Researcher: The target is molybdopterin-guanine dinucleotide biosynthesis protein B from the TACK group, possibly just one domain of it.

Its sequence is MLLAYASYRVKPTKIIAVVGSKKSGKTTIVELIVKHLSSLGLKVGTLKHIHHPDFTADREGTDTWRHRSAGAIVSSYISAREAGSFTSLKREPEALEEALSLVKVDGLDVLVIEGFHRLVSSRADVGKVVAFKDIKDLEERLPGTVGPIIALCTFNKKVDRERLPQNLTSVVLMDEVEVLLKRLEDFVKSP

The starting minibinder is MSEEERRRERQRRATKKFLEIALSLWKNGELEEFLETVTNVVEALDTPEEAEKFLEELKRLIEES

Here is the predicted structure of the unmutated complex.
């Protein structure tokens, strides 16, 4: 049957996590990654961990907001150009698999996670990009983060490179962004 | 080409990428992230003149959109 000939091994979704402190450039780096990988024709999704306990992306007064205010635990919508859902949670996910079960990841080549250091730092199946502002910031973030580490990234042109871990790739973004992009490509292409 | 000239060429290419990111954040209403991106780029450029040029180009693109 012709369908049997079209079947082949589906490559698992690659997961990249951008972690770092506030103002370390995480959001900027996520946008950079998404734009670059999408420009290569990859199907890219994102997931952001938001710490604010009162946060909602649902706008007050919209129908979806009103549905949950009335007691719905899920409010969904479909329009001509998008579909989405807002789901009420009693607690944050405690493992990466739980977080992934709450979001749609089917059909993606790459998922880029902004944050969730606690869930991703020790995972060998997640490529980490560590954003930092200075050496102190890096020293607070890097312990407990295990490979694969795609790069340590900073906008800080004054960072003392001799104090950076010599066994890892460090990128001063304004001078060396293409080093980061090459390492991202290599990670995505890996088995 | 000298090593410094190569570094500045790389910085010019990076600046264009981050300009596009800043514009995207602005268009999507992500004000805090927009300001963070602009601040990070401006503080990382070598001279005030380069920072001014970046800001002028960003302003021009915002006004065109």
């Amino acid at each position: 049957m012709l369908l049997a000939y079209a079947s082949y091994r589906v490559k698992p979704t690659k997961i990249i996590a951008v972690v770092g402190s506030k103002k370390s450039g995480k959001t900027t780096i996520v946008e950079l990654i998404v734009k670059h990988l999408s420009s290569l024709g990859l199907k890219v999704g994102t997931l952001k961990h938001i710490h604010h306990p009162d946060f909602t992306a649902d706008r007050e007064g919209t129908d979806t907001w009103r549905h949950r205010s009335a007691g719905a635990i899920v409010s969904s919508y479909i329009s001509a150009r998008e579909a989405g859902s807002f789901t009420s949670l009693k607690r944050e996910p405690e493992a990466l698999e739980e977080a992934l079960s709450l979001v749609k990841v089917d059909g993606l080549d790459v998922l880029v996670i902004e944050g969730f250091h606690r869930l991703v730092s020790s995972r060998a199946d997640v490529g980490k990009v560590v954003a930092f502002k200075d050496i102190k910031d890096l020293e607070e973030r890097l312990p407990g983060t295990v490979g694969p580490i795609i790069a340590l990234c900073t906008f800080n042109k004054k960072v003392d490179r001799e104090r950076l871990p010599q066994n890892l790739t460090s990128v001063v973004l304004m001078d060396e962004v293409e080093v980061l992009l090459k390492r991202l490509e290599d990670f995505v292409k890996s088995p | 080409m000298s090593e410094e000239e190569r570094r500045r060429e790389r910085q010019r290419r990076a600046t264009k990428k981050f300009l596009e990111i800043a514009l995207s954040l602005w268009k999507n209403g992500e004000l805090e992230e927009f300001l963070e991106t602009v601040t990070n780029v401006v503080e990382a450029l070598d001279t005030p003149e380069e920072a001014e040029k970046f800001l002028e180009e960003l302003k021009r693109l915002i006004e065109e959109s």

Where is the site?

Modeller: It spans the target's helical stretches around Thr28 and Met174, plus loops carrying Lys23, Phe155 and Lys157. All structures and outcomes here are computed predictions, untested by experiment.

Researcher: Is it correct that Glu33→Asp, in the binder's second helix, outperforms the start?

Modeller: No, predicted performance is on par. The shorter acid still touches target Thr27 but loses the salt bridge to target Lys48, which therefore seems dispensable.

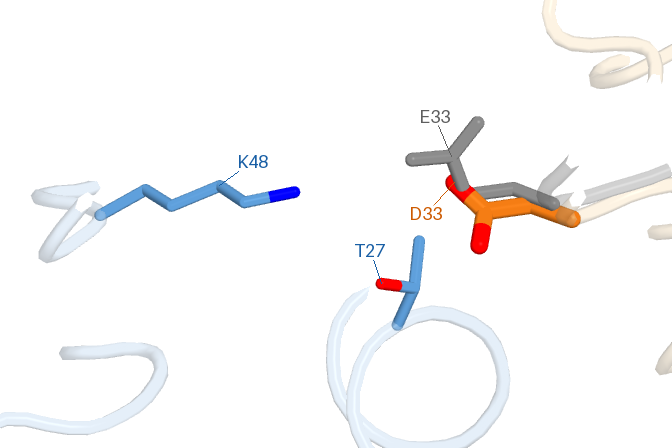
Glu33→Asp near Thr27 and Lys48, with the old side chain gray, the new one orange and target residues blue. Dashes in these pictures mark polar contacts in a single prediction; the text goes by what most predictions agree on, which may be fewer bonds.

Researcher: True or false: Phe18→Gln, in the first helix, boosts affinity.

Modeller: False; predicted affinity drops sharply, and no reliable pose emerges. The ring lies against target Thr28, Leu32, Phe155, Leu173, Met174 and Val177, a largely greasy patch that a polar amide probably cannot satisfy.

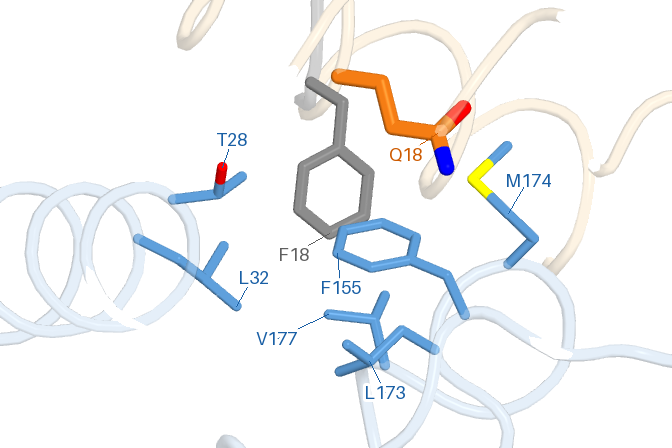
Phe18→Gln overlaid on the earlier pose, among target Thr28, Leu32, Phe155, Leu173, Met174 and Val177.

Researcher: Could Ser24→His weaken the interaction?

Modeller: Unlikely; it should stay similar in the prediction. Either side chain only grazes target Glu31, though binder Glu20 now meets target Lys35.

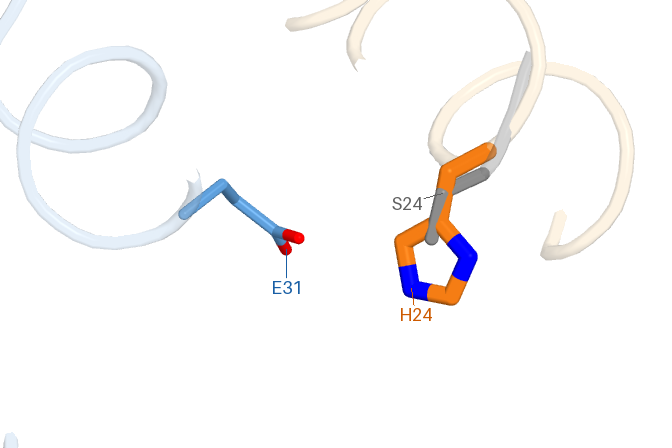
Ser24→His beside target Glu31.

Researcher: Does Leu25→Phe outperform the start?

Modeller: Yes, it is predicted to, and it becomes the working design. Leucine reaches only target Glu31, while the ring also covers Thr27 and Thr28. That broader packing plausibly outweighs binder Glu36 losing its hydrogen bond to the target's Lys23 backbone.

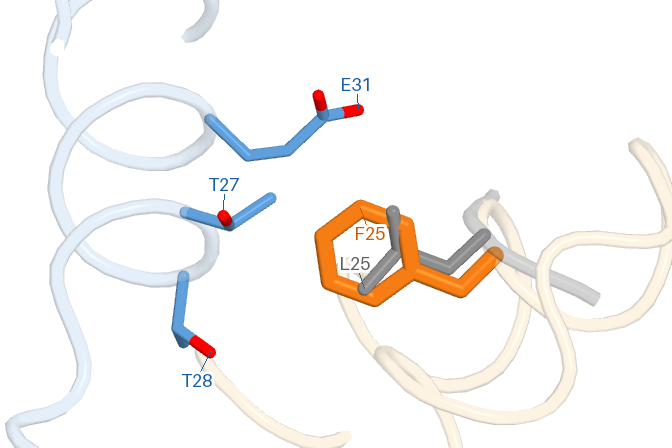
Leu25→Phe with target Thr27, Thr28 and Glu31.

Researcher: True or false: Arg13→Tyr raises affinity.

Modeller: False; predicted affinity stays level. Tyrosine trades a salt bridge with target Glu178 for packing against Val177, Glu178 and Leu181. Binder Arg10 takes over the bridge, but binder Lys17 loses packing, so the changes may cancel.

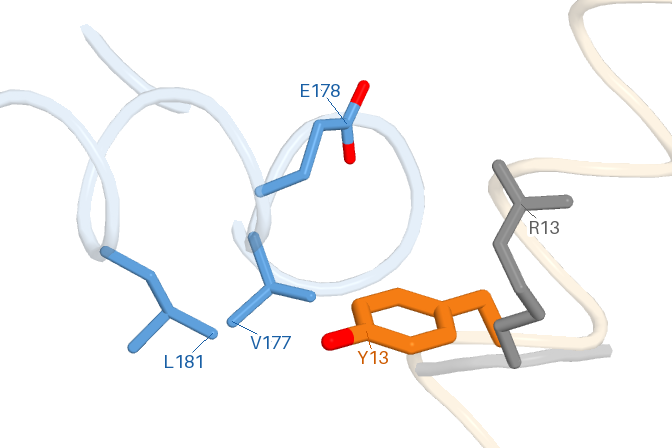
Arg13→Tyr with target Val177, Glu178 and Leu181.

Researcher: Could Glu50→Ile, in the third helix, weaken the interaction?

Modeller: Unlikely; it is predicted to strengthen it, and joins the working design. Neither residue steadily touches the target. Elsewhere, binder Arg10 gains packing on target Asp175 while binder Arg7 loses its salt bridge there. The contacts don't explain the gain.

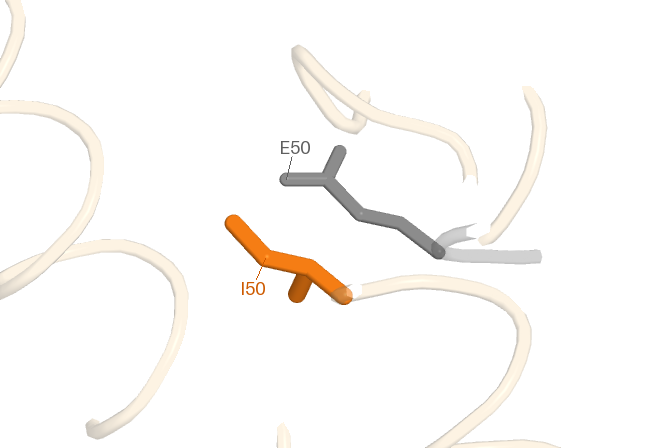
Glu50→Ile, with no target residue close enough to draw.

Researcher: Is it correct that Leu45→Val, in the loop after the second helix, beats the working design?

Modeller: No, they are predicted to be on par. This residue hydrogen-bonds to target Lys157 through its backbone, which valine does equally well.

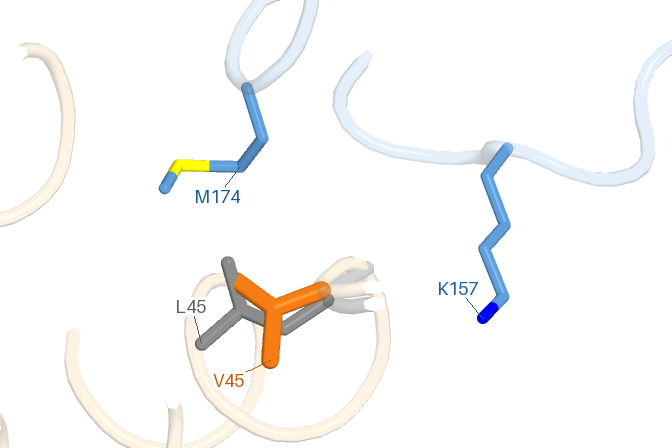
Leu45→Val near target Lys157 and Met174.

Researcher: True or false: Phe18→Ile boosts affinity.

Modeller: False; predicted affinity goes down. Isoleucine keeps target Leu32, Phe155 and Met174 but no longer reaches Thr28 or Val177, and binder Phe25 and Thr37 also lose packing on Thr28. Being hydrophobic seems insufficient without the ring's size and shape.

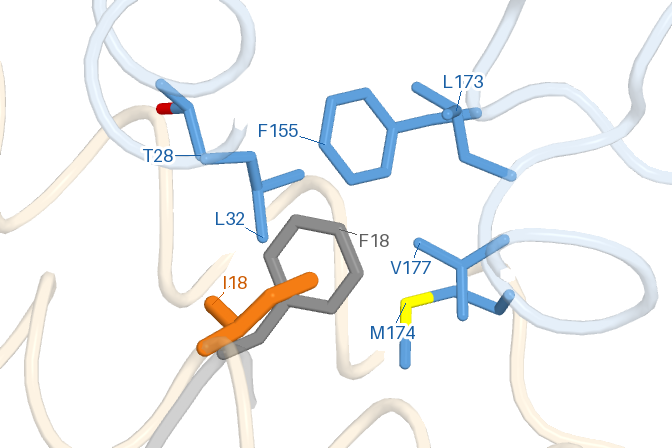
Phe18→Ile among target Thr28, Leu32, Phe155, Leu173, Met174 and Val177.

Researcher: Could Arg10→Leu/Ala14→Trp/Val41→Leu/Glu43→Asp weaken the interaction?

Modeller: Yes, severely in the prediction, which finds no dependable pose. Leucine cannot replace Arg10's hydrogen bond to the target's Asp175 backbone, and enlarging Ala14 and Val41 may crowd target Met174. Glu43 only skims target Lys157. No substitution can be singled out.

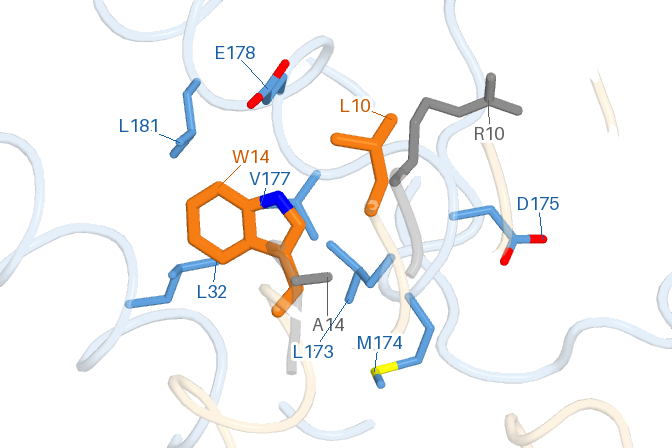
Ala14→Trp and Arg10→Leu near target Leu173, Met174, Asp175, Val177 and Glu178.

Researcher: Does Arg10→Trp/Gln11→Glu/Phe25→Ser/Ala44→Phe outperform the working design?

Modeller: No, it is predicted to underperform badly, with no trustworthy placement. Arg10 and Gln11 both hydrogen-bond to target Asp175, which could repel an incoming glutamate. Serine gives up Phe25's packing, and Phe44 adds bulk by target Met174. Any of these may contribute.

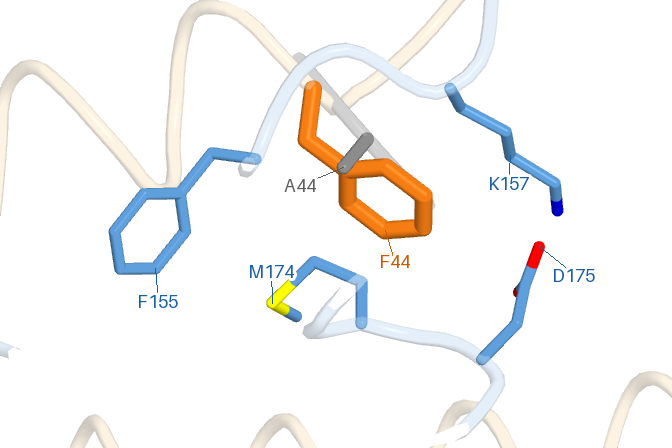
Ala44→Phe near target Phe155, Lys157, Met174 and Asp175.

Researcher: True or false: Glu33→Thr/Ala44→His/Leu45→Gln/Asp46→Gln raises affinity.

Modeller: False; predicted affinity falls steeply. Thr33 keeps target Thr27 and Gln46 touches target Lys157, but position 44 moves from target Met174 to Asn156. The backbone bonds from position 45 to Lys157 and from binder Arg10 to target Asp175 disappear, suggesting a shifted fit.

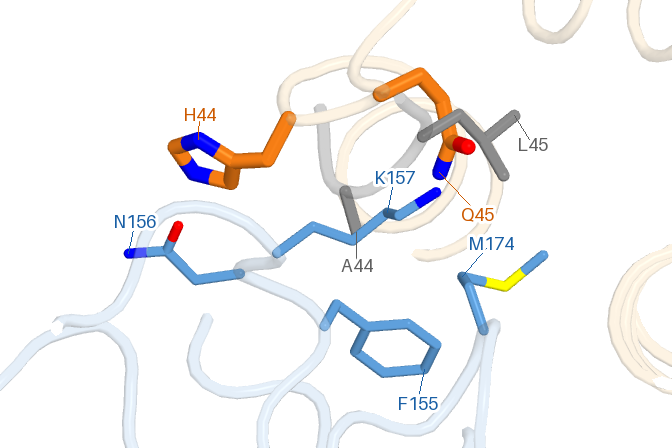
Ala44→His and Leu45→Gln near target Phe155, Asn156, Lys157 and Met174, with the old binder overlaid on the new pose.

Researcher: Could Ala14→Leu alone weaken the interaction?

Modeller: Yes, it is predicted to weaken it greatly, leaving no credible pose. Alanine's methyl sits against target Met174, and there is probably no room for leucine.

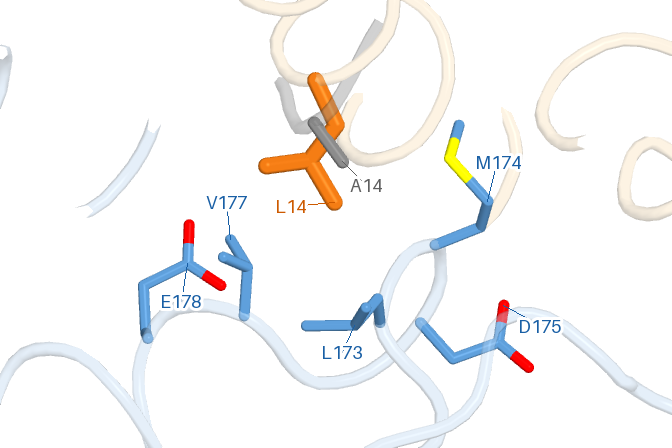
Ala14→Leu beside target Leu173, Met174, Asp175, Val177 and Glu178.

Researcher: Is it correct that Val41→Glu beats the working design?

Modeller: No, it is predicted to do far worse, and its placement is uncertain. Valine rests on target Met174, where burying a charge would presumably be costly.

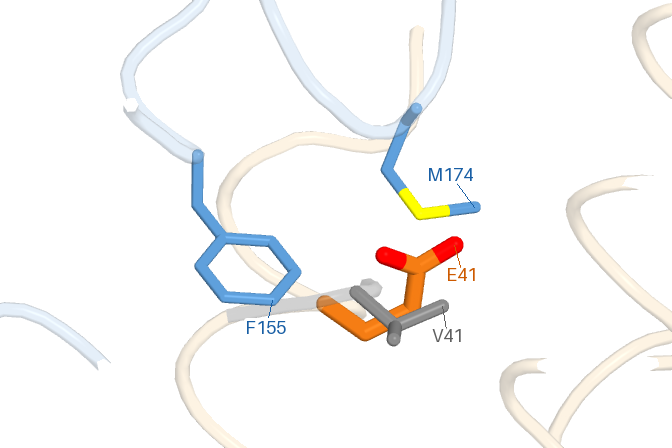
Val41→Glu overlaid on the earlier pose, near target Phe155 and Met174.

Researcher: True or false: Gln11→Asn/Ala14→Leu/Phe18→His/Val41→Leu boosts affinity.

Modeller: False; predicted affinity plunges, with no convincing pose. The variant alters the hydrogen bond partner of target Asp175 along with the packing around target Met174. Ala14→Leu is damaging alone, so this says little about the others.

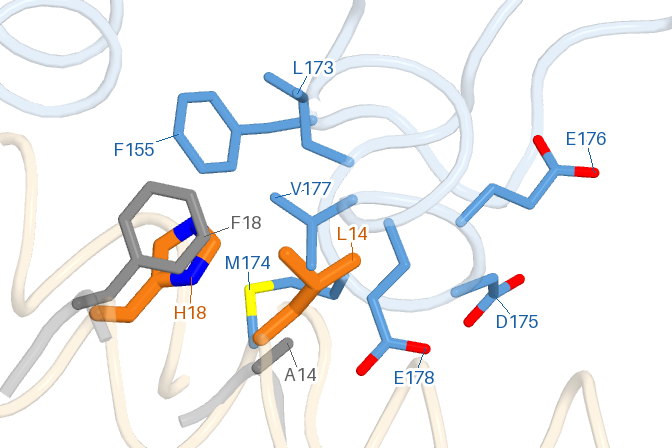
Phe18→His and Ala14→Leu overlaid on the earlier pose, near target Phe155, Leu173, Met174 and Val177.

Researcher: Could Lys17→Ile/Glu33→Asp/Ala44→Gly/Leu45→Val weaken the interaction?

Modeller: Unlikely; it is predicted to strengthen it, and all four enter the working design. Ile17 only brushes target Leu32, Val177 and Leu181, and Gly44 gives up firm packing on target Met174. Asp33 and Val45 keep their contacts and were neutral singly. Binder Asp46 no longer sits close to target Asp175, possibly easing repulsion, but no substitution earns the credit alone.

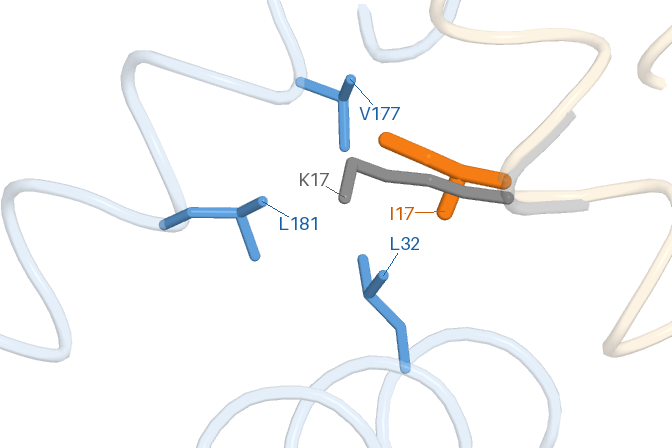
Lys17→Ile near target Leu32, Val177 and Leu181.

Researcher: Does Phe25→Leu/Asp33→Glu/Asn40→Leu/Gly44→Ala outperform that design?

Modeller: No, it is predicted to underperform. Position 25 loses target Thr27 and Thr28, and binder Ser24 loses a hydrogen bond to target Glu31. Positions 33 and 40 keep their partners, and Ala44 regains target Met174. Losing the ring is a plausible cause, given its earlier benefit alone.

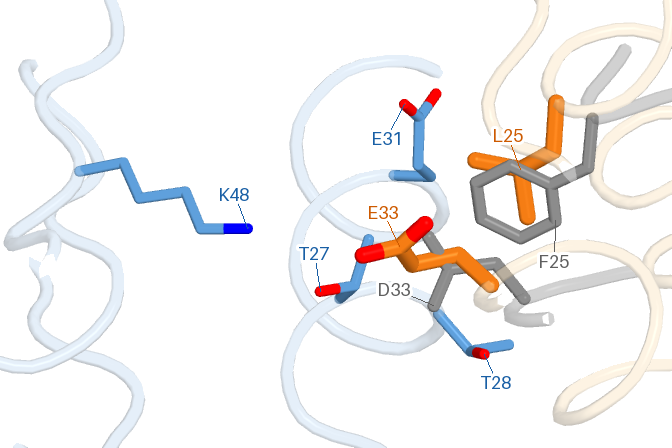
Phe25→Leu and Asp33→Glu with target Thr27, Thr28, Glu31 and Lys48.

Researcher: True or false: Arg13→Tyr/Ala14→Ser/Phe18→Leu/Asp46→Arg raises affinity.

Modeller: False; predicted affinity is much lower. Ser14 adds hydrogen bonds to the target's Leu173 and Met174 backbone, but Leu18 retains only target Phe155, and the salt bridges to target Glu178 and Lys157 vanish. The new bonds apparently cannot offset these combined losses.

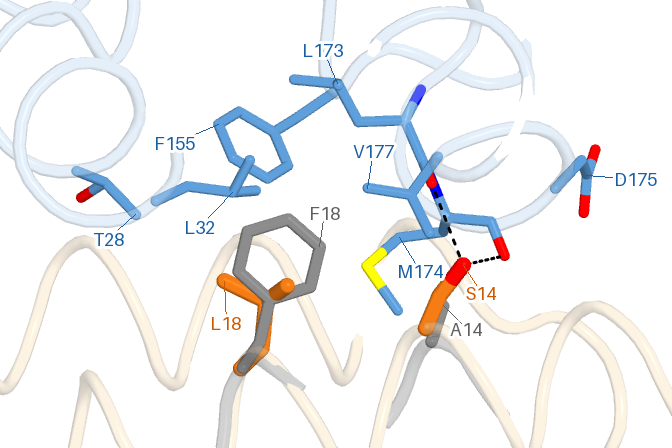
Phe18→Leu and Ala14→Ser among target Thr28, Leu32, Phe155, Leu173, Met174 and Val177.

Researcher: Could Phe18→His/Ser24→Val/Phe25→Trp/Glu36→Phe weaken the interaction?

Modeller: Yes, the predicted loss is large. His18 keeps only target Phe155 and Met174, Val24 cannot hydrogen-bond to target Glu31, and Phe36 leaves target Lys23 for Gly25 and Phe155. Target Thr28 loses its packing from positions 18 and 25 and its hydrogen bond from binder Thr37. The damage may well be shared.

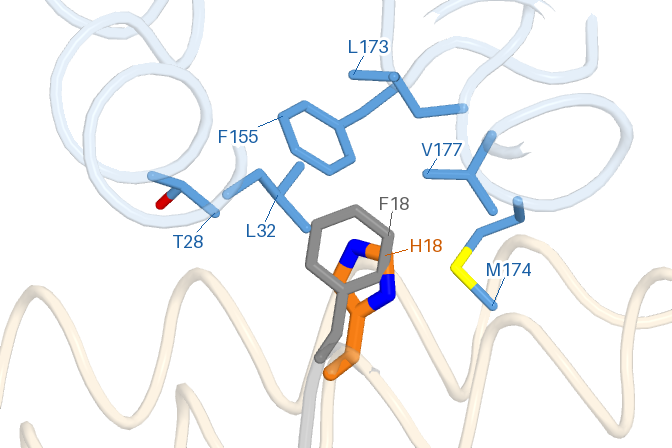
Phe18→His among target Thr28, Leu32, Phe155, Leu173, Met174 and Val177.

Researcher: Which design comes out best overall?

Modeller: The one carrying Lys17→Ile/Leu25→Phe/Glu33→Asp/Ala44→Gly/Leu45→Val/Glu50→Ile. It is predicted to bind far better than the start, with a confidently modelled interface.

Its sequence is MSEEERRRERQRRATKIFLEIALSFWKNGELEDFLETVTNVVEGVDTPEIAEKFLEELKRLIEES

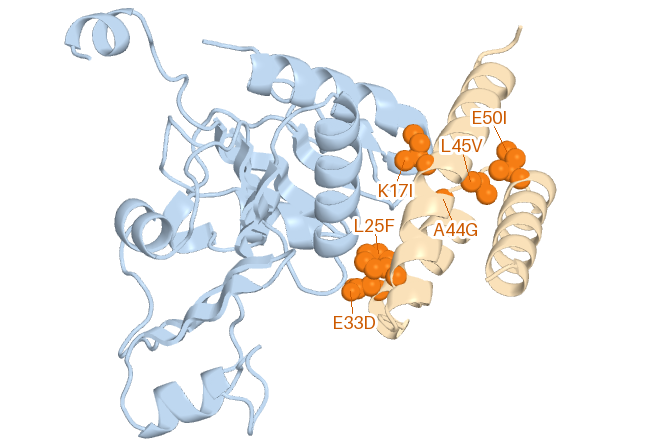
The final complex, with the target pale blue, the binder pale orange and side chains differing from the start as orange spheres.

Researcher: What does this target want from a binder?

Modeller: The predictions favor phenylalanine at binder position 18, filling the patch around target Leu32, Phe155 and Met174, and another at 25, covering target Thr27, Thr28 and Glu31. Against target Met174 they favor compact nonpolar side chains, Ala14 and Val41. Position 44 is small in the best designs, though it was only changed in combinations.

Around that core, the best design keeps hydrogen bonds from Arg10 and Gln11 to target Asp175, Thr37 to target Thr28, and the position 45 backbone to target Lys157. Positions 13, 24, 33 and 45 each tolerate a substitution, and Ile50 helps for unclear reasons. The predictions argue against bulk at 14, a negative charge at 41, and smaller or polar replacements for either phenylalanine.